# Fitting a helical minibinder to a tyrosine-rich surface

A surface rich in tyrosine poses a double problem: its rings offer nonpolar area to cover, while its hydroxyls need hydrogen-bond partners once water is displaced. This site on the cyclophilin-like domain-containing protein from Prevotella sp. KH2C16 is such a surface, with tyrosine-bearing strands bordered by loops rich in serine and threonine.

Target sequence: MAQTKILVTVGGKSFTAALADNSTASAFEALLPLTLDMAELNGNEKYNYMSRSLPTNTIHPNTIQEGDIMLYGSTCVVLFYKTFSTSYAYSCIGRIDNASGLASALGRGSATVSFSLLTTGVPAATAKPVSGKVYNLEGQEMEHPREGVYIVDGKKCVIR

Starting binder, 64 residues long: MLTEKERKRRNAILSFVYRIDRQLEALENFLDENFGADSVAEEKRYIRRMMASAEDLHEFIERQ

Predicted starting complex, target first:
């Protein structure tokens, strides 16, 4: 199966992320496009308690990686921007492909984070990670891409 | 069955519980980093019990 990609936009930057292959991630994908006002915690994470529950597939990651997108409980979406050890259980939603610049884009306080669908033209079954920069069809880098057709990591992609 | 106002209130409470729980883990890690795990074993035992209770509270509230 081709790996589903989404676009995470914050602080004038866009990051691609790969969704996990589970019912939690599928249910999250169904909510997109989604914009969340995410609260800051501990210099590690931004989080938001959504109005809906998602199905859970709880695991113990032992180590959170920078760029992990997780569900705590059944309603709390968490975007991590630091690597650290944890004893807590989460359901995996996805992971940012290249988290370089993520912490800076998120900033110190709360952040407004947008999640949107990203459909590539002909991705391989085991597509390589996408680097995160978005270009229009004229080759110009777009900091705030809206819905439309763009070039991401050398491939034509649709942002919806 | 919750109204939108009740749901928002529940989510605010859940946010407090999550923040408390994450701070307890941060305290556990701070102790490990600054004092060595063996020297703070008793403190960590209490902290882990509080974290377990916070997790139980979160689950209880979220299921409402």

All structures and binding outcomes here are computed predictions, with no experiment behind them. Each mutant is made from the incumbent, the best design so far, and its edits carry forward only if it replaces that design.

## Arg22Leu and Glu25Gln

On the binder's first helix, Arg22 forms a salt bridge with target Glu45 and touches Leu41, Phe84 and Tyr88. Binder Glu25 hydrogen-bonds to target Thr86 and Ser87. What follows when both charges go?

Result: Predicted affinity decreases sharply, and the binder cannot be placed with confidence. Leucine may leave the polar groups near position 22 unsatisfied, but no reliable contacts exist to test that idea.

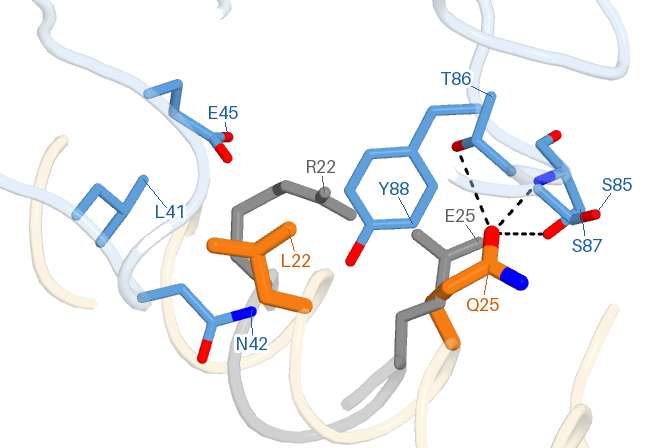
Arg22Leu and Glu25Gln near target Glu45, Thr86 and Tyr88, with old side chains gray, new ones orange and target residues blue. Dashes in these pictures mark polar contacts in a single prediction; the discussion ignores those that don't recur across predictions.

## Tyr18Lys and Glu62Tyr

Binder Tyr18, on the first helix, lies among target Leu41, Tyr47, Tyr49 and Tyr72 and hydrogen-bonds to Glu45 and Tyr90. On the second helix, Glu62 bonds to target Ser74 and Thr75. How do lysine and tyrosine compare?

Result: The mutant is far inferior by the score, with no dependable binding geometry. Lysine probably cannot fill the ring's space, although either edit could be responsible.

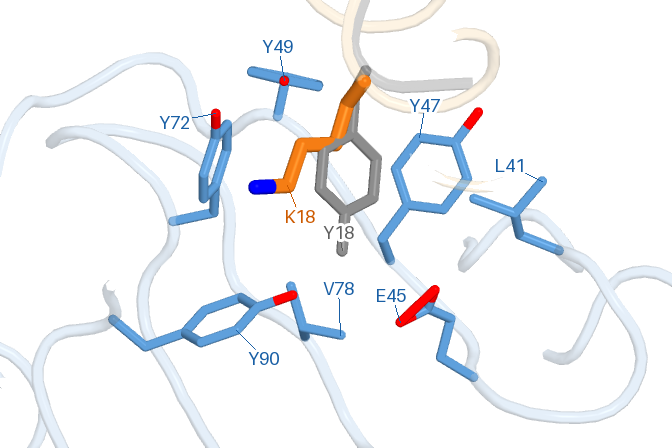
Tyr18Lys laid onto the earlier design's pose, among target Leu41, Glu45, Tyr47 and Tyr72.

## Asp21Gly and Arg22Gln

Binder Asp21 hydrogen-bonds to target Tyr72 and Tyr88, while its neighbor Arg22 pairs with target Glu45. What is the effect of glycine and glutamine here?

Result: Predicted affinity increases, and this mutant becomes the incumbent. Gly21 keeps a backbone bond to target Tyr88, and Gln22 touches target Leu41 and bonds to Tyr90. Binder Tyr18 and Glu55 now both reach target Tyr88. The smaller residues may let the helices settle around that ring, though neither edit can be credited alone.

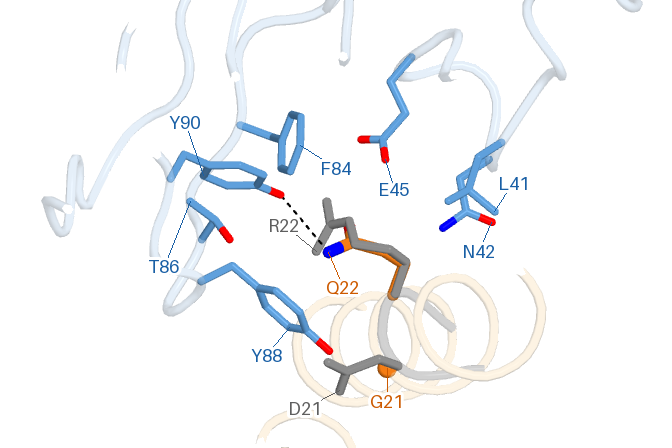
Arg22Gln and Asp21Gly beside target Leu41, Glu45, Tyr88 and Tyr90.

## Tyr18Ile and Gln22Tyr

Binder Tyr18 and Gln22 both touch target Leu41 and hydrogen-bond to Tyr90. What happens if the tyrosine moves one helical turn along, leaving isoleucine behind?

Result: A large decrease in predicted affinity follows. Ile18 reaches only target Leu41 and Tyr72, while Tyr22 rests against target Asn42. The bonds to target Glu45 and Tyr90 are gone, suggesting that the relocated ring cannot do the original's job.

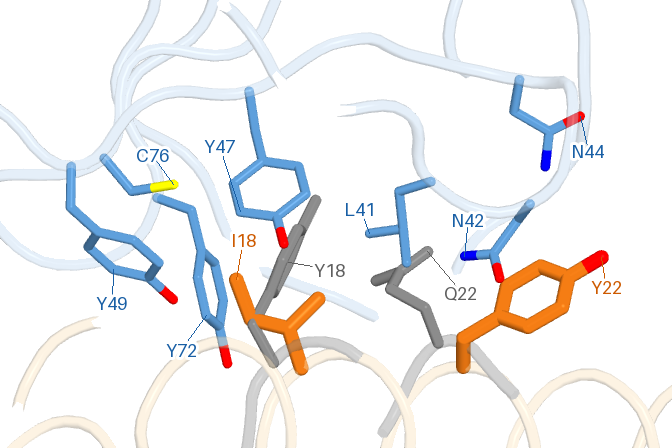
Tyr18Ile and Gln22Tyr with target Leu41, Asn42 and Tyr72.

## Ser15Ile and Tyr18Val

Binder Ser15 hydrogen-bonds to target Tyr47 and touches Tyr49, a turn from where binder Tyr18 enters the aromatic cluster. How do branched, nonpolar replacements fare?

Result: They are inferior by the score. Ile15 contacts target Leu41 and Tyr47, and Val18 touches target Tyr72 while its backbone bonds to Tyr88. Bonds from binder Asn11, Leu14 and Arg19 also disappear, so the cost may spread along the helix.

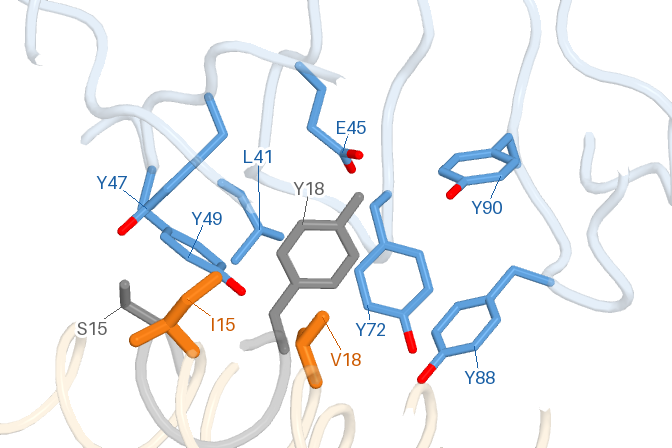
Tyr18Val and Ser15Ile among target Leu41, Tyr47, Tyr72 and Tyr88.

## Arg7Gln and Gln22Gly

Early in the first helix, Arg7 leans on target Ser51, and farther along Gln22 meets target Leu41 and Tyr90. What does shortening both do?

Result: Predicted affinity is essentially unchanged, so the incumbent stays. Gln7 has no lasting contact, and Gly22 bonds through its backbone to target Asn42. That bond may offset the losses, or the old side chains may contribute little.

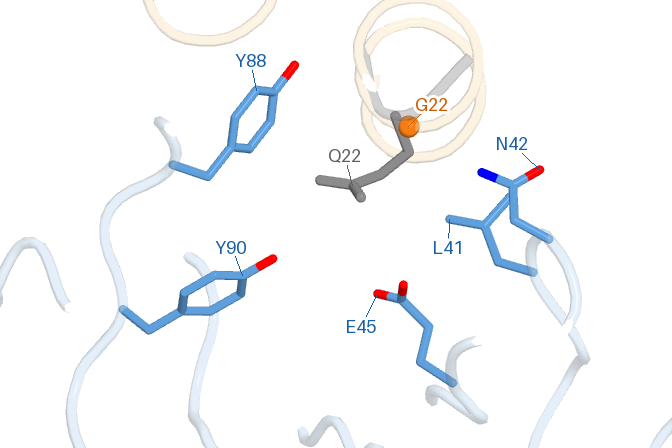
Gln22Gly near target Leu41, Asn42 and Tyr90.

## Ala26Ile and Glu55Lys

Binder Ala26 only grazes target Asn42, and Glu55, on the second helix, lies against target Tyr88. What comes of enlarging one and reversing the other's charge?

Result: This mutant is superior by the score and becomes the incumbent. Ile26 makes fuller contact with target Asn42, while Lys55 stays against target Tyr88 and adds a hydrogen bond to Ser87. Longer reach toward the loops plausibly helps, though the two contributions cannot be separated.

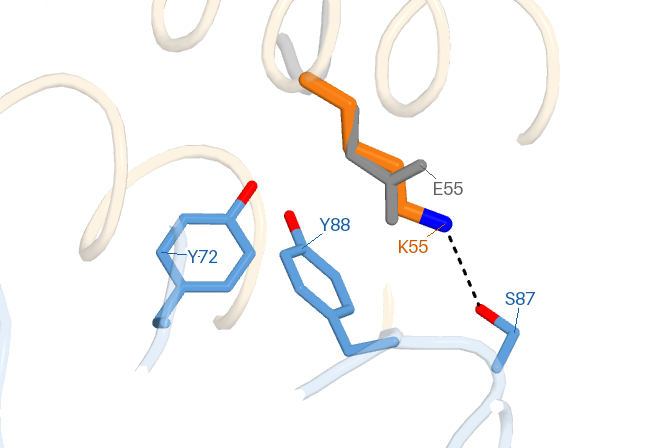
Glu55Lys with target Tyr72, Ser87 and Tyr88.

## Arg7Ile and Glu25Gln

Binder Arg7 touches target Ser51, and binder Glu25 hydrogen-bonds to target Thr86 and Ser87. How does the design respond to uncharged residues at both places?

Result: Predicted affinity increases, and both edits carry forward. Ile7 still meets target Ser51. Gln25 keeps the bonds to target Ser87 but loses the one to Thr86, and binder Asn29 now engages target Ser85. A neutral amide may suit this uncharged loop. Glu25Gln also appeared in the first mutant, which hints that Arg22Leu drove that loss, although the surrounding sequence differed.

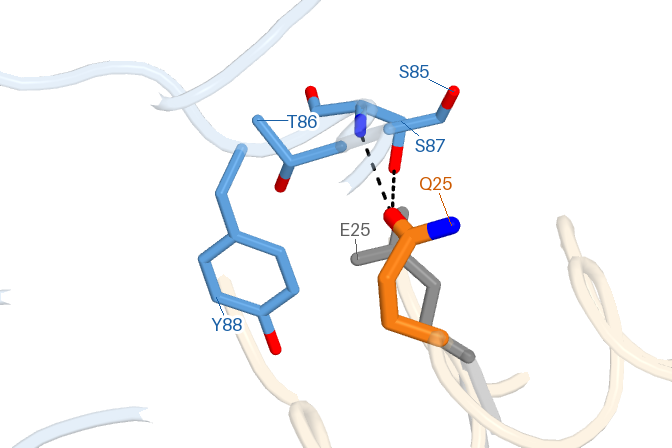
Glu25Gln beside target Ser85, Thr86, Ser87 and Tyr88.

## Ser15Val and Gln25Thr

Binder Ser15 hydrogen-bonds to target Tyr47, and binder Gln25 to the side chain and backbone of target Ser87. What changes with valine and threonine?

Result: Predicted affinity decreases. Val15 lies against target Tyr47 and Tyr49, and Thr25 against target Phe84 and Thr86, but neither hydrogen-bonds to the target. Surface contact apparently does not repay the missing bonds, and both β-branched residues are also modest helix formers.

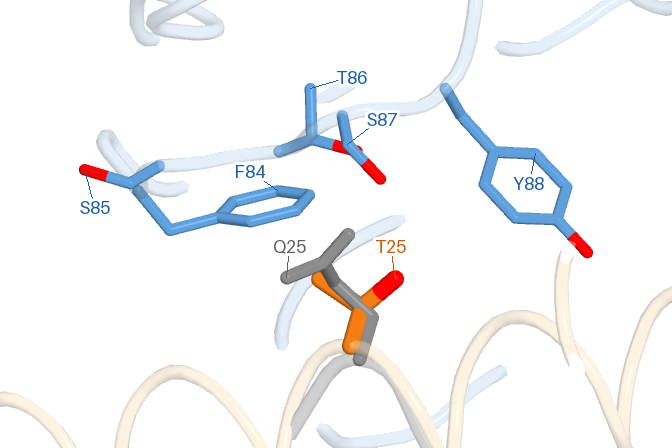
Gln25Thr near target Phe84, Thr86 and Ser87.

## Ser15Leu and Arg19Pro

Binder Ser15 and Arg19 both hydrogen-bond to target Tyr47, and the arginine also touches target Leu41 and bonds to the Glu40 backbone. Where do leucine and proline leave the design?

Result: It is inferior to the incumbent by the score. Leu15 touches target Tyr47 and Tyr49, while Pro19 retains only target Leu41. The lost hydrogen bonds are a likely cause, and proline, lacking a backbone NH, may also strain the helix.

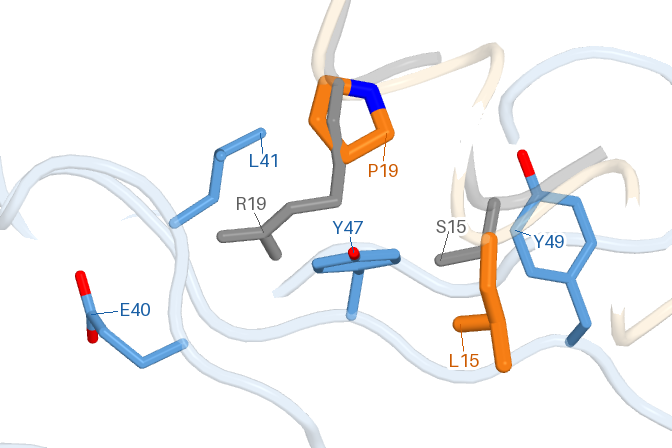
Arg19Pro and Ser15Leu with target Glu40, Leu41, Tyr47 and Tyr49.

## Ile26Val and Asn29Lys

Binder Ile26 rests on target Asn42, and binder Asn29 touches target Ser85 and bonds to its backbone. What do a shorter residue at 26 and a longer one at 29 bring?

Result: The two designs are about level by the score, and the incumbent remains. Val26 only brushes target Asn42, but Lys29 preserves the bond to target Ser85. This edge of the interface seems to tolerate some loss of contact.

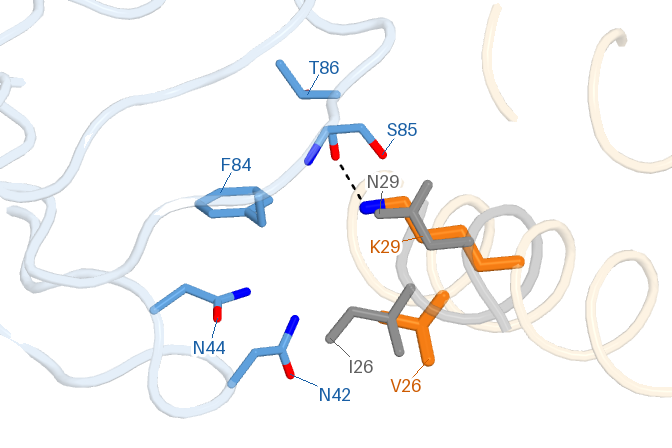
Asn29Lys and Ile26Val near target Asn42 and Ser85.

## Leu14Met and Gln23Arg

Binder Leu14 lies against target Tyr49 and offers it a backbone hydrogen bond, while binder Gln23 bonds to target Asn42. How do methionine and arginine compare?

Result: Predicted affinity holds about steady, and neither edit is kept. Each new residue reproduces its predecessor's contacts, which probably explains the tie. Binder Glu62 loses its hold on target Thr75 at no evident net cost.

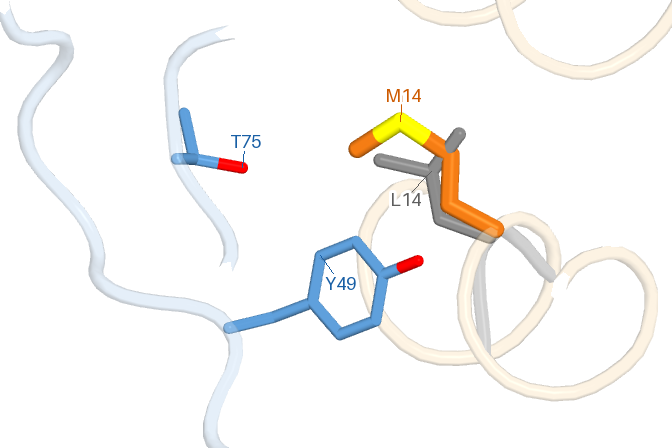
Leu14Met beside target Tyr49 and Thr75.

## Gly21Ala and Lys55Glu

In the incumbent, Gly21 scarcely reaches target Tyr88, while binder Lys55 touches that ring and bonds to target Ser87. What happens on adding a methyl group and restoring the glutamate?

Result: There is no appreciable change in predicted affinity, so the incumbent stands. Ala21 contacts target Tyr88 and makes a backbone bond to it, whereas Glu55 keeps the ring contact without bonding to target Ser87. A gain and a loss may cancel.

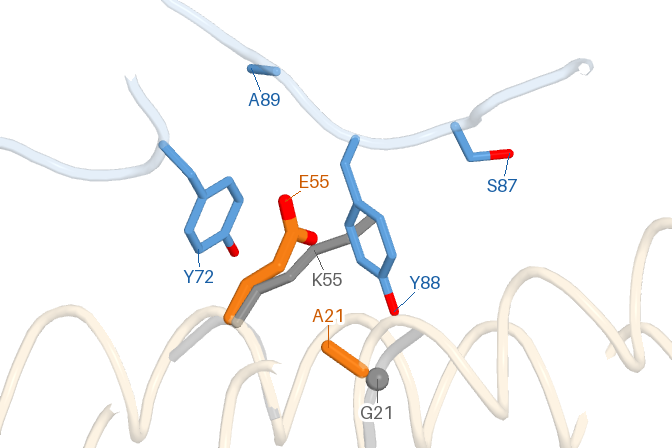
Lys55Glu and Gly21Ala with target Tyr72, Ser87 and Tyr88.

## Leu14Trp and Gln22Trp

Binder Leu14 sits on target Tyr49, and binder Gln22 meets target Leu41 and Tyr90. What does tryptophan do at both positions?

Result: Predicted affinity decreases greatly. Yet Trp14 adds contact with target Thr75, and Trp22 touches target Leu41, Phe84, Thr86 and Tyr88 while bonding to Glu45 and Tyr90. Binder Glu62 lets go of target Thr75, but that was tolerated earlier. The contacts do not explain the drop, though crowding is a possibility.

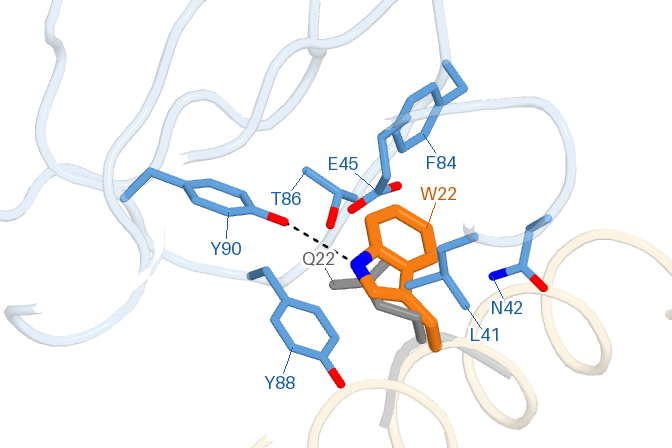
Gln22Trp among target Leu41, Glu45, Phe84, Tyr88 and Tyr90.

## Leu14Phe and Asn29Ala

Binder Leu14 touches target Tyr49 and bonds to it through the backbone, and binder Asn29 bonds to target Ser85. How do phenylalanine and alanine fare?

Result: By the score, the mutant is inferior. Phe14 still touches target Tyr49 but loses the backbone bond, and Ala29 has no persistent partner. Either missing bond could account for the decline.

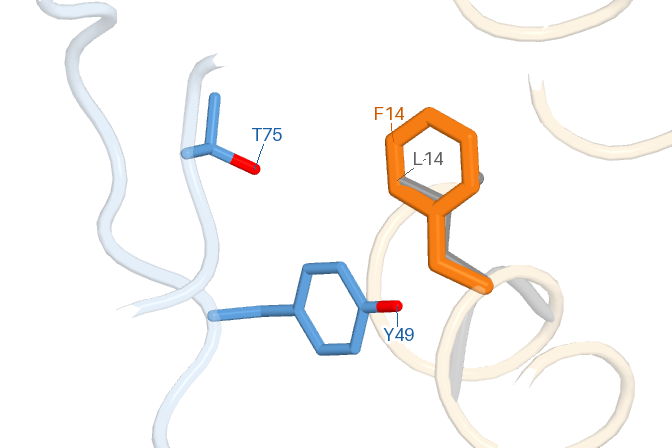
Leu14Phe with target Tyr49 and Thr75.

## Leu14Asn and Tyr18Ala

Binder Leu14 covers target Tyr49, while binder Tyr18 spans target Leu41, Tyr47, Tyr72 and Tyr88 and bonds to Glu45 and Tyr90. What follows from a polar residue at 14 and a small one at 18?

Result: Predicted affinity decreases steeply, and no trustworthy placement of the binder emerges. Alanine presumably leaves the central pocket empty, consistent with the other Tyr18 replacements, though Asn14 may share the blame.

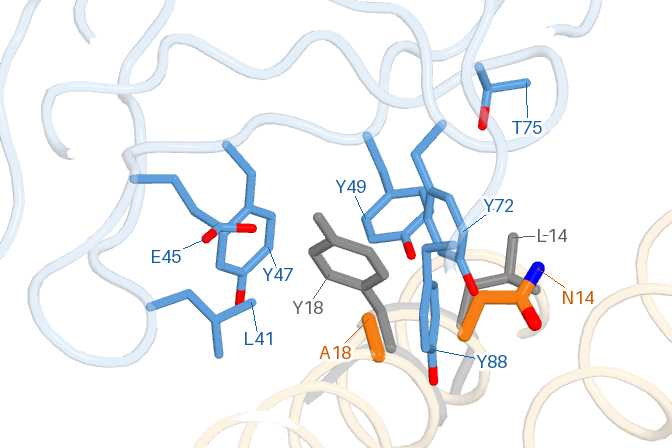
Tyr18Ala and Leu14Asn near target Leu41, Tyr47, Tyr49 and Tyr72.

## Leu14Phe and Asn29Leu

Binder Leu14 and Asn29 engage target Tyr49 and Ser85, respectively. What happens when phenylalanine at 14 is paired with leucine at 29?

Result: Predicted affinity decreases. Phe14 again lacks the backbone bond to target Tyr49, and Leu29 merely skims target Ser85. Both Phe14 mutants also lose the hydrogen bond at 29, so the ring cannot be singled out as the cause.

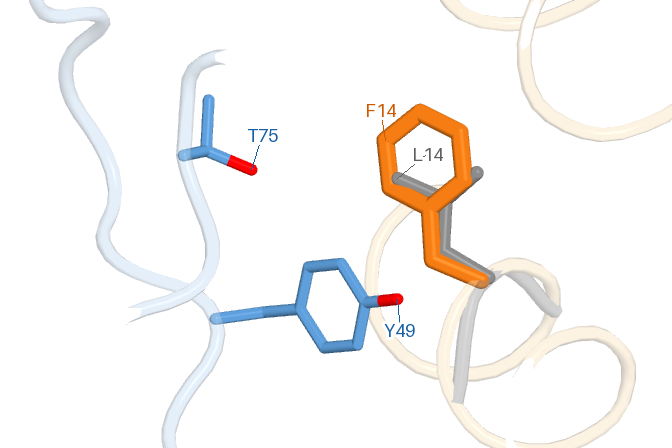
Leu14Phe beside target Tyr49 and Thr75.

## What this target wants from a binder

The best design carries Arg7Ile, Asp21Gly, Arg22Gln, Glu25Gln, Ala26Ile and Glu55Lys. Its predicted affinity is far above that of the starting binder, and its interface is modelled with confidence.

Final sequence: MLTEKEIKRRNAILSFVYRIGQQLQILENFLDENFGADSVAEEKRYIRRMMASAKDLHEFIERQ

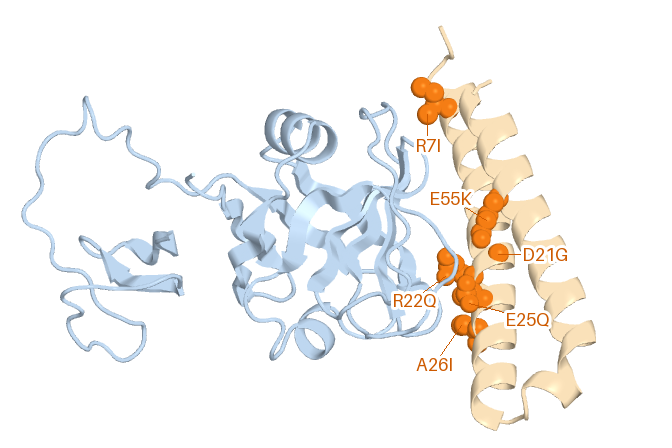
The final complex, with the target pale blue, the binder pale orange and side chains that differ from the start as orange spheres.

Because the edits came in pairs, preferences at single positions remain inferences. Above all, the predictions favor tyrosine at binder position 18, with its ring among the target's leucine and tyrosines and its hydroxyl reaching Glu45 and Tyr90. Around it they favor Ser15 and Arg19 as hydrogen-bond partners for target Tyr47, and leucine or methionine at 14 against target Tyr49.

Toward the target's loops, the favored binder has glycine or alanine at 21, glutamine at 22 (glycine is tolerated), glutamine at 25, isoleucine or valine at 26, and a hydrogen-bond donor at 29. Ile7 and Lys55 belong to favorable pairs, although glutamate at 55 does about as well alongside Ala21. Binder Asn11, Gln23, His58 and Glu62 supply further hydrogen bonds whose individual worth is unresolved.

The predictions argue against replacing Tyr18, against aromatic bulk at 14 or 22, and against trading hydrogen bonds at 15, 19, 25 or 29 for nonpolar contact. On this surface, they favor side chains that fit the space and satisfy polar groups over ones that simply touch more of the target.